# A minibinder against a bacterial DUF2442 protein

The binder covers a surface of loops and helical segments on a bacterial DUF2442 domain-containing protein. One stretch of this surface offers two lysines and a histidine, followed by a proline and two phenylalanines. Another mixes small residues with acidic side chains and accessible backbone.

Target sequence: MAKATYLNDFKVHIFFNDGVEKTVDLKNYIKSKKHPFFQSLKNIDEFKKFKIHKTLIWQTGADIAPEFLHDDL

Starting binder, 74 residues: GPPRWYRIYLYYIDDNRIAAEVDGRWYLFDKKTKELREVSASEAAELLKNVKDPPDQFTRPNGNLEELKAILAQ

The predicted pose of the binder on its target:
Amino acid sequence: MAKATYLNDFKVHIFFNDGVEKTVDLKNYIKSKKHPFFQSLKNIDEFKKFKIHKTLIWQTGADIAPEFLHDDL
Amino acid sequence: GPPRWYRIYLYYIDDNRIAAEVDGRWYLFDKKTKELREVSASEAAELLKNVKDPPDQFTRPNGNLEELKAILAQ
């Protein structure tokens, strides 16, 4: 994953290393998560604080599998 | 080559029990007692046969029991 930009409403525009470029909607994904690492991310101000380390990661310990972002959304 | 990345999957059996999968090995976690024990793939399949919710998943540089325990301690 080369770049990821927050747009709005849990939507993130992603540039993958293979040249694929897409917008993913993570609202339902984040809403469905039960582990405590994801709970603060249901607040959009905390969700926006993602970073890129091979995939989307948060300081809470949450991450999203890069193949899920690339292939399943 | 580069270090291997591992997926840790948490399947929520009910309000108390979690089945965890790391690197092909399965564990059963009890939230009340904090007990974690390894289970067979056959036992895991039986525990999960009616589970419809998708798992929570995590990417970690180590797929060891220590990483799993740290995630479950939350």
């Amino acid at each position: 994953m080369a770049k990821a930009t927050y747009l709005n409403d849990f939507k993130v525009h992603i540039f993958f290393n293979d040249g694929v470029e897409k917008t993913v909607d993570l609202k339902n994904y984040i809403k469905s998560k039960k582990h405590p690492f994801f709970q603060s991310l249901k607040n959009i101000d905390e969700f926006k604080k993602f970073k890129i380390h091979k995939t989307l990661i948060w300081q809470t310990g949450a991450d999203i599998a890069p193949e899920f972002l690339h292939d399943d959304l | 080559g580069p270090p291997r990345w591992y997926r840790i999957y948490l399947y929520y059996i009910d309000d108390n029990r979690i089945a965890a999968e790391v690197d092909g090995r399965w564990y059963l976690f009890d939230k009340k007692t904090k007990e974690l024990r390894e289970v067979s793939a056959s036992e895991a399949a039986e525990l999960l046969k009616n589970v419809k919710d998708p798992p929570d998943q995590f990417t970690r540089p180590n797929g060891n029991l220590e990483e799993l325990k740290a995630i479950l301690a939350q």

Every statement about binding rests on a prediction, and the structures too are computed rather than measured. Each variant is compared with its parent, the best design so far. Mutations always refer to the binder.

## 1. L10->R

L10, on the binder's first strand, only grazes target H35. The L10->R variant should bind much less tightly than the parent. It has no reliably modelled pose, so the reason is uncertain, but a long, charged side chain may fit poorly here.

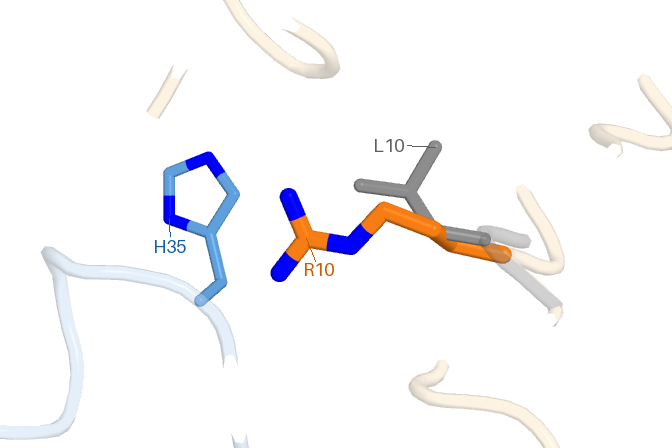
L10->R near target H35, with the variant laid onto the parent's pose (old side chain gray, new one orange, target residues blue). These views use one predicted model apiece and draw its polar contacts as dashes; the text goes by what most predictions agree on, which may be fewer bonds.

## 2. D53->Y

Binder loop residue D53 forms a salt bridge with target K34. D53->Y is predicted to be unfavorable for binding. The tyrosine's contacts are unresolved, though losing the charge that pairs with the lysine is a plausible cost.

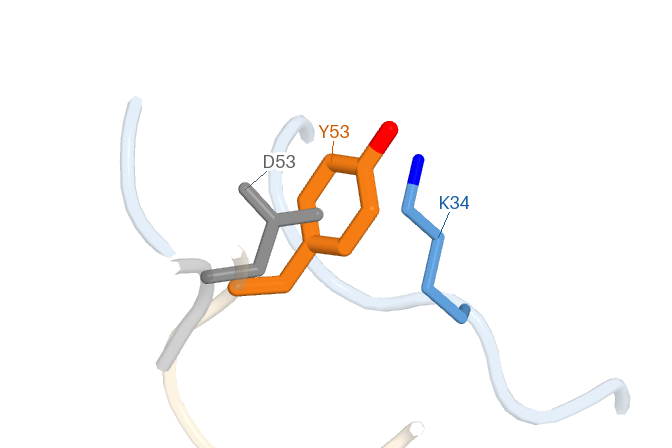
D53->Y beside target K34.

## 3. Y12->M

On the binder's first strand, Y12 rests against target K34 and hydrogen-bonds to the backbone of target H35. Y12->M pushes predicted binding sharply downward. No dependable complex emerges, perhaps because methionine supplies neither the ring nor the hydroxyl.

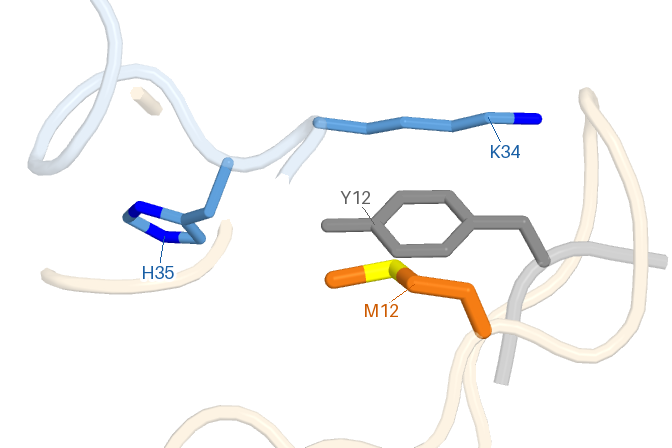
Y12->M with target K34 and H35.

## 4. I71->L

I71, in the binder's second helix, lies against target H35 and bonds to it through its own backbone. The I71->L variant should bind far more tightly than the parent. Leucine keeps the hydrogen bond and now meets target F37. Moving the branch one carbon outward probably suits that aromatic ring. This variant becomes the parent.

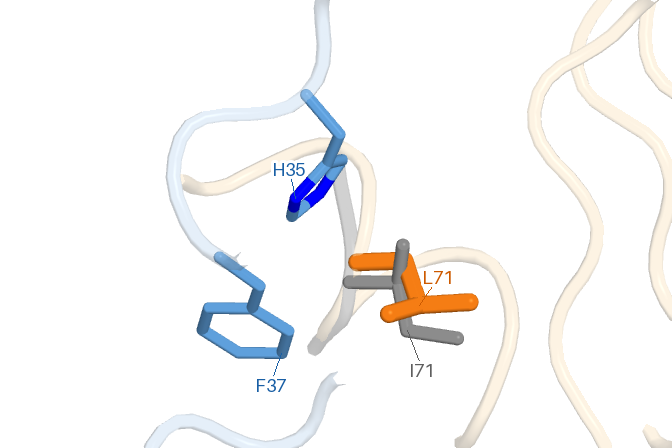
I71->L with target H35 and F37.

## 5. L10->I

This mutation swaps binder L10, at the fringe of target H35, for its isomer. L10->I is computed to be strongly unfavorable. Isoleucine makes the same faint contact, and binder F58 gains one with target A62, so the contacts do not explain the loss.

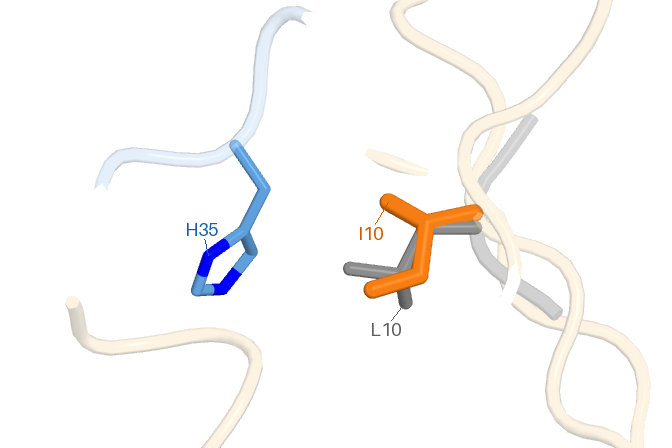
L10->I near target H35.

## 6. Q57->Y

Q57, on the binder's fifth strand, brushes target F38, D63, A65 and E67. Q57->Y drives modelled binding steeply downward. The variant cannot be placed with confidence; the rigid ring may be too bulky for this site.

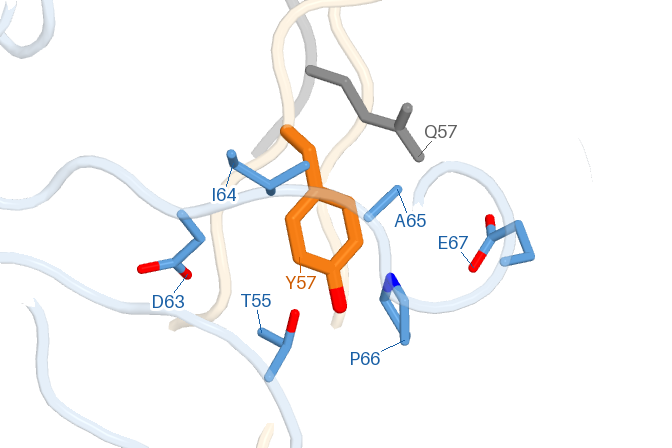
Q57->Y among target T55 and D63 through E67.

## 7. L10->Y

An aromatic ring replaces binder L10, which scarcely reaches target H35. The L10->Y variant should hold the target far more weakly than the parent, and its pose is uncertain. Since arginine and isoleucine also fare badly, leucine's shape may matter to the binder's own packing.

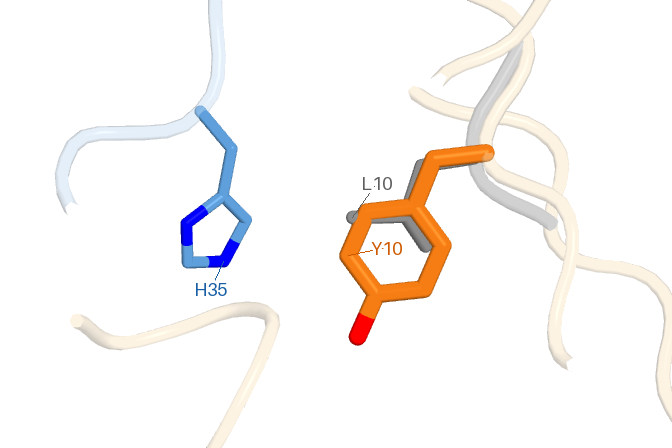
L10->Y beside target H35.

## 8. D56->T

D56, on the binder's fifth strand, sits against target K33 and H35, forms a salt bridge with that lysine, and hydrogen-bonds to the target backbone at K34 and H35. D56->T is predicted to be highly unfavorable. No trustworthy pose results, but neutral threonine is unlikely to reproduce the carboxylate's network.

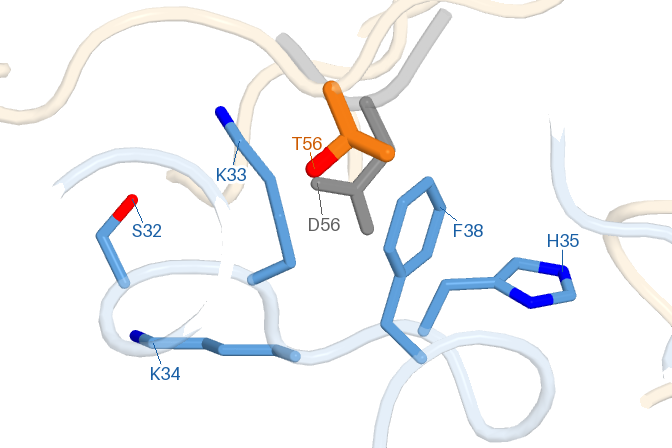
D56->T with target S32 through H35, and F38.

## 9. R60->I

R60, on the same binder strand, pairs with target D63 and hydrogen-bonds to the backbone of target G61. R60->I sends expected binding far downward. Isoleucine only skims G61, and binder D56 loses its salt bridge to target K33, although binder L71 gains contact with target H35. The missing polar links likely account for the drop.

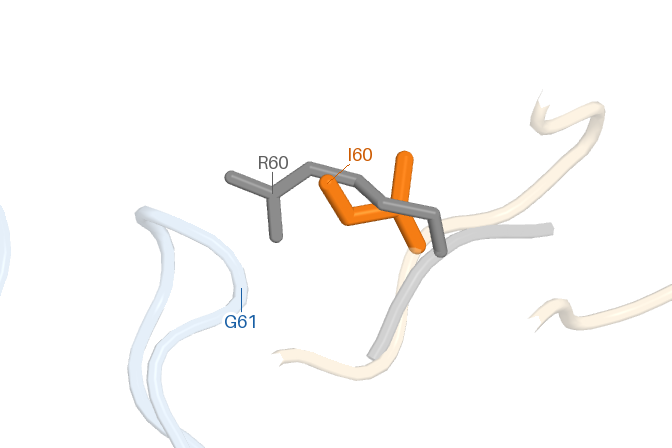
R60->I near target G61, with the parent laid onto the variant's pose.

## 10. D53->E

This mutation lengthens binder D53, the partner of target K34, while keeping its charge. The D53->E variant should bind much more weakly than the parent. Its contacts cannot be assigned, but charge alone seems insufficient; the binder's loop may need aspartate's shorter reach.

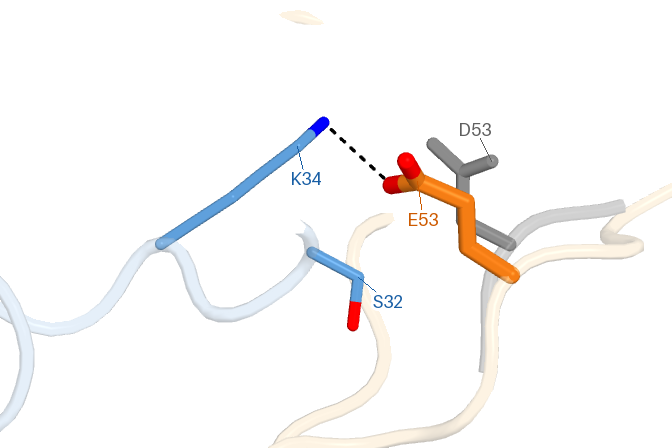
D53->E with target S32 and K34.

## 11. D56->N

An amide replaces the carboxylate of binder D56, which holds the target loop from K33 to H35. D56->N is computed to be very unfavorable, and no clear pose emerges. Because size hardly changes, the lost charge or altered hydrogen bonding is the likely cause.

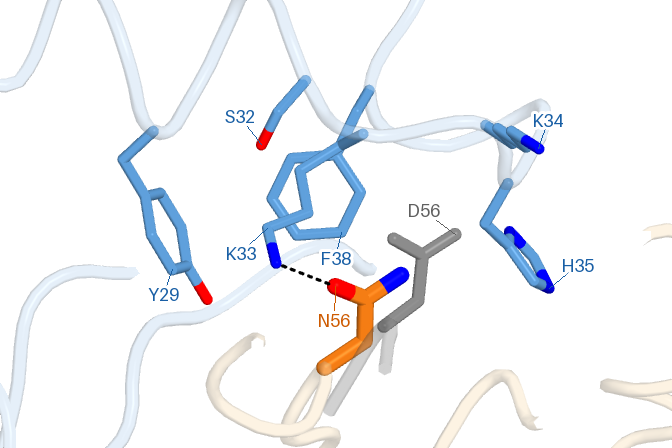
D56->N among target Y29, S32 through H35, and F38.

## 12. D56->E

Here binder D56 keeps its charge beside target K33 but gains a methylene. D56->E lowers predicted binding greatly. The complex is poorly defined; in this parent, the longer side chain may misplace the carboxylate against the target loop.

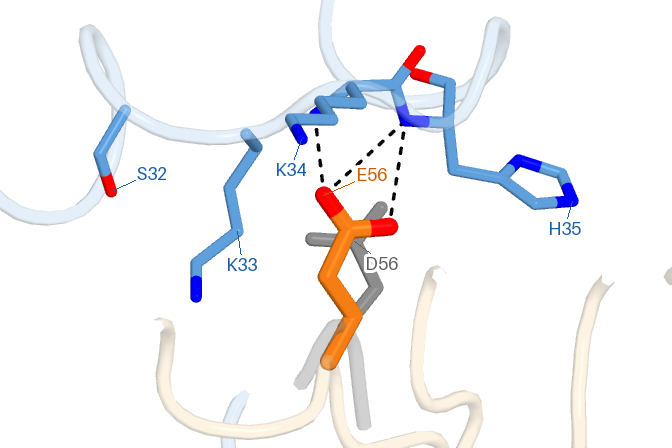
D56->E with target S32 through H35.

## 13. Q57->T

A short, β-branched residue replaces binder Q57, which lies only loosely against target F38, D63, A65 and E67. The Q57->T variant should bind more tightly than the parent.

T57 pairs backbone to backbone with target D63, and also hydrogen-bonds to that side chain and to the target backbone at D63 and A65. Binder R7 shifts its salt bridge from target E67 to D63, binder W5 trades contact with target K54 for a hydrogen bond to target H53, and binder D53 loses its bridge to target K34. Threonine's hydroxyl and preference for strands probably help align the two backbones. This variant, which retains L71, becomes the parent.

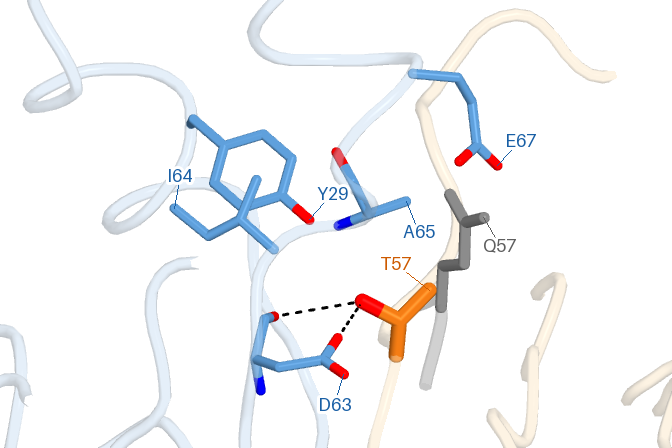
Q57->T among target Y29, D63, I64, A65 and E67.

## 14. F58->N

F58, on the binder's fifth strand, nestles among target H35, F37, F38, G61 and A62. F58->N is predicted to be strongly unfavorable. Asparagine still touches target F37 and G61 and bonds to the target backbone at T60 and G61. Binder L10 and D56 gain contacts, while binder Q74 leaves target P36 and F37. The new polar bonds apparently cannot repay the lost hydrophobic packing.

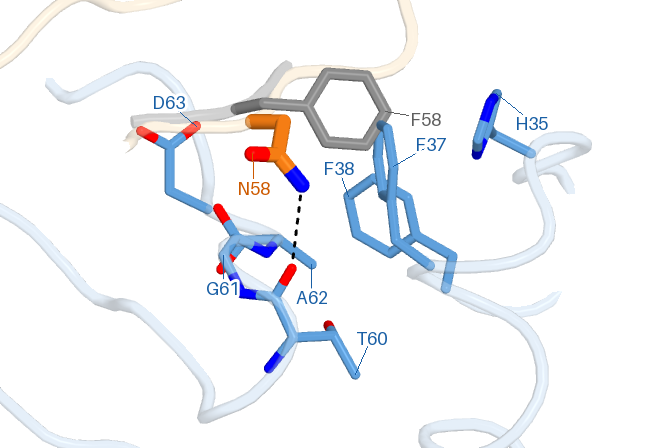
F58->N with target H35, F37, F38 and T60 through D63.

## 15. D56->T

In the current parent, binder D56 touches target F38 as well as the loop from K33 to H35. D56->T pushes computed binding sharply downward. Threonine rests on target K33 and F38 without the salt bridge or backbone hydrogen bonds, whose loss is the likely cause. Binder W5 and R7 also revert to their earlier contacts.

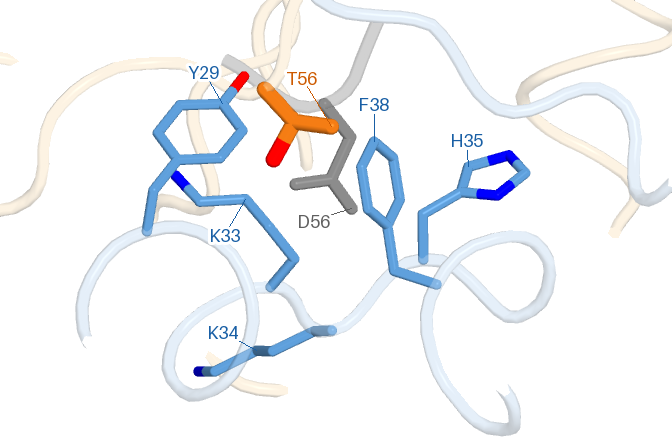
D56->T among target Y29, K33 through H35, and F38.

## 16. D56->E

Glutamate replaces binder D56 at the same target loop, now with T57 as its neighbor. The D56->E variant should bind less tightly than the parent. It keeps the hydrogen bonds to the target backbone at K34 and H35, which may explain a smaller penalty than threonine's. However, target K33 loses both the salt bridge and its bond to the backbone of binder P55.

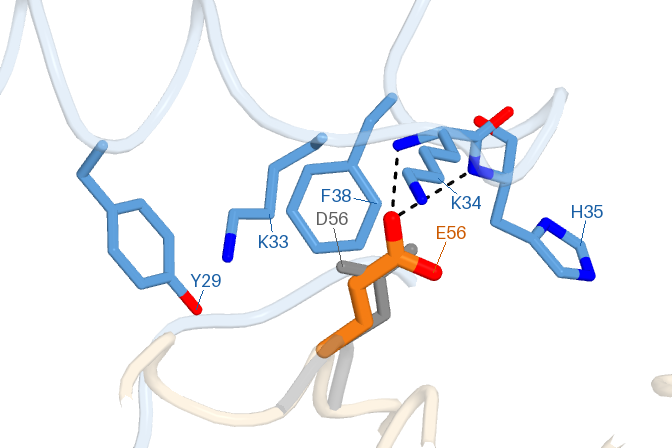
D56->E among target Y29, K33 through H35, and F38.

## 17. D56->N

Asparagine replaces binder D56, the charged partner of target K33, in the T57 parent. D56->N is expected to be highly unfavorable. There is no reliable pose to inspect, but results in both parents suggest that this site needs aspartate's charge and length together.

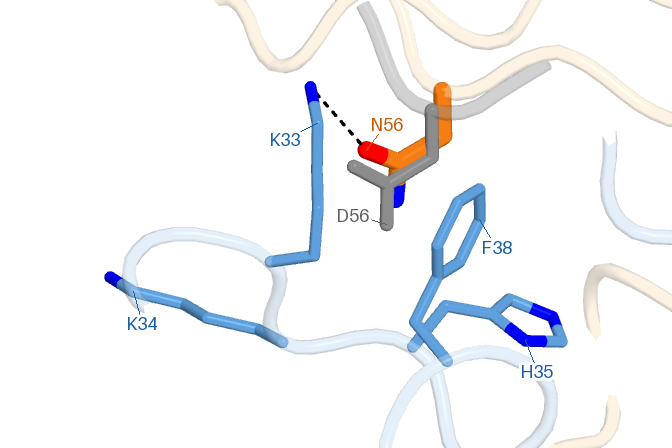
D56->N with target K33 through H35, and F38.

## 18. F58->I

An aliphatic side chain replaces the ring of binder F58, which spans target H35, F37, F38, G61 and A62. F58->I leaves predicted binding basically unchanged, and the parent stays. Isoleucine keeps only target H35 and F37. Binder L10 gains contact with target H35, binder W5 leaves target H53, and binder T59 loses its backbone bond to target D63. Set beside asparagine, this suggests that hydrophobic character matters more than aromaticity.

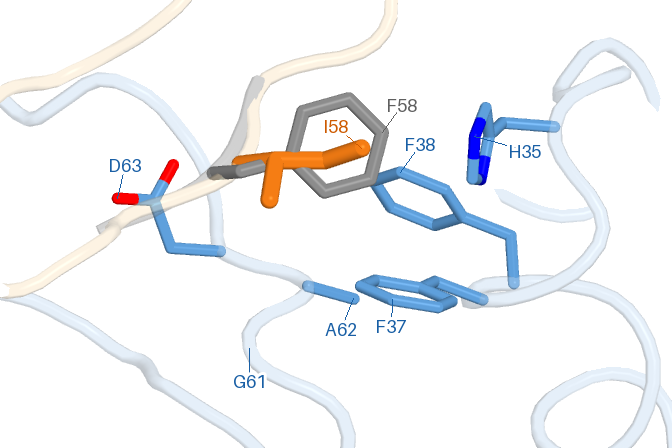
F58->I with target H35, F37, F38 and G61 through D63.

## What the target wants

The best design carries I71->L and Q57->T. Its interface is modelled with confidence, and its predicted binding is far better than that of the start.

Final sequence: GPPRWYRIYLYYIDDNRIAAEVDGRWYLFDKKTKELREVSASEAAELLKNVKDPPDTFTRPNGNLEELKALLAQ

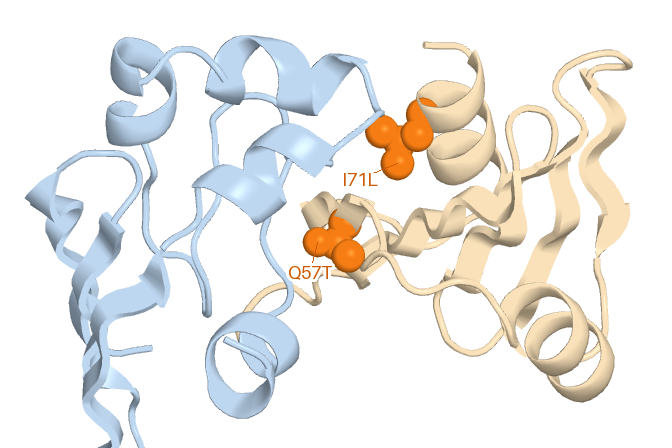
The final complex, with the target pale blue, the binder pale orange, and the side chains from I71->L and Q57->T as orange spheres.

The predictions favor an interface built around the binder's fifth strand. Aspartate at 56 holds the target loop from K33 to H35, and threonine at 57 bonds to target D63 and A65. Binder position 58 takes phenylalanine or isoleucine against target H35 and F37, while leucine at 71 adds packing on F37. Elsewhere in the binder, the predictions favor keeping L10, Y12, D53 and R60, although only Y12 among these makes a clear contact in the final model.

They disfavor tyrosine at binder position 57, asparagine at 58, and every tested replacement at 10, 53 and 56. Conservative mutations deserve particular care, since moving a branch or adding one methylene can change predicted binding greatly.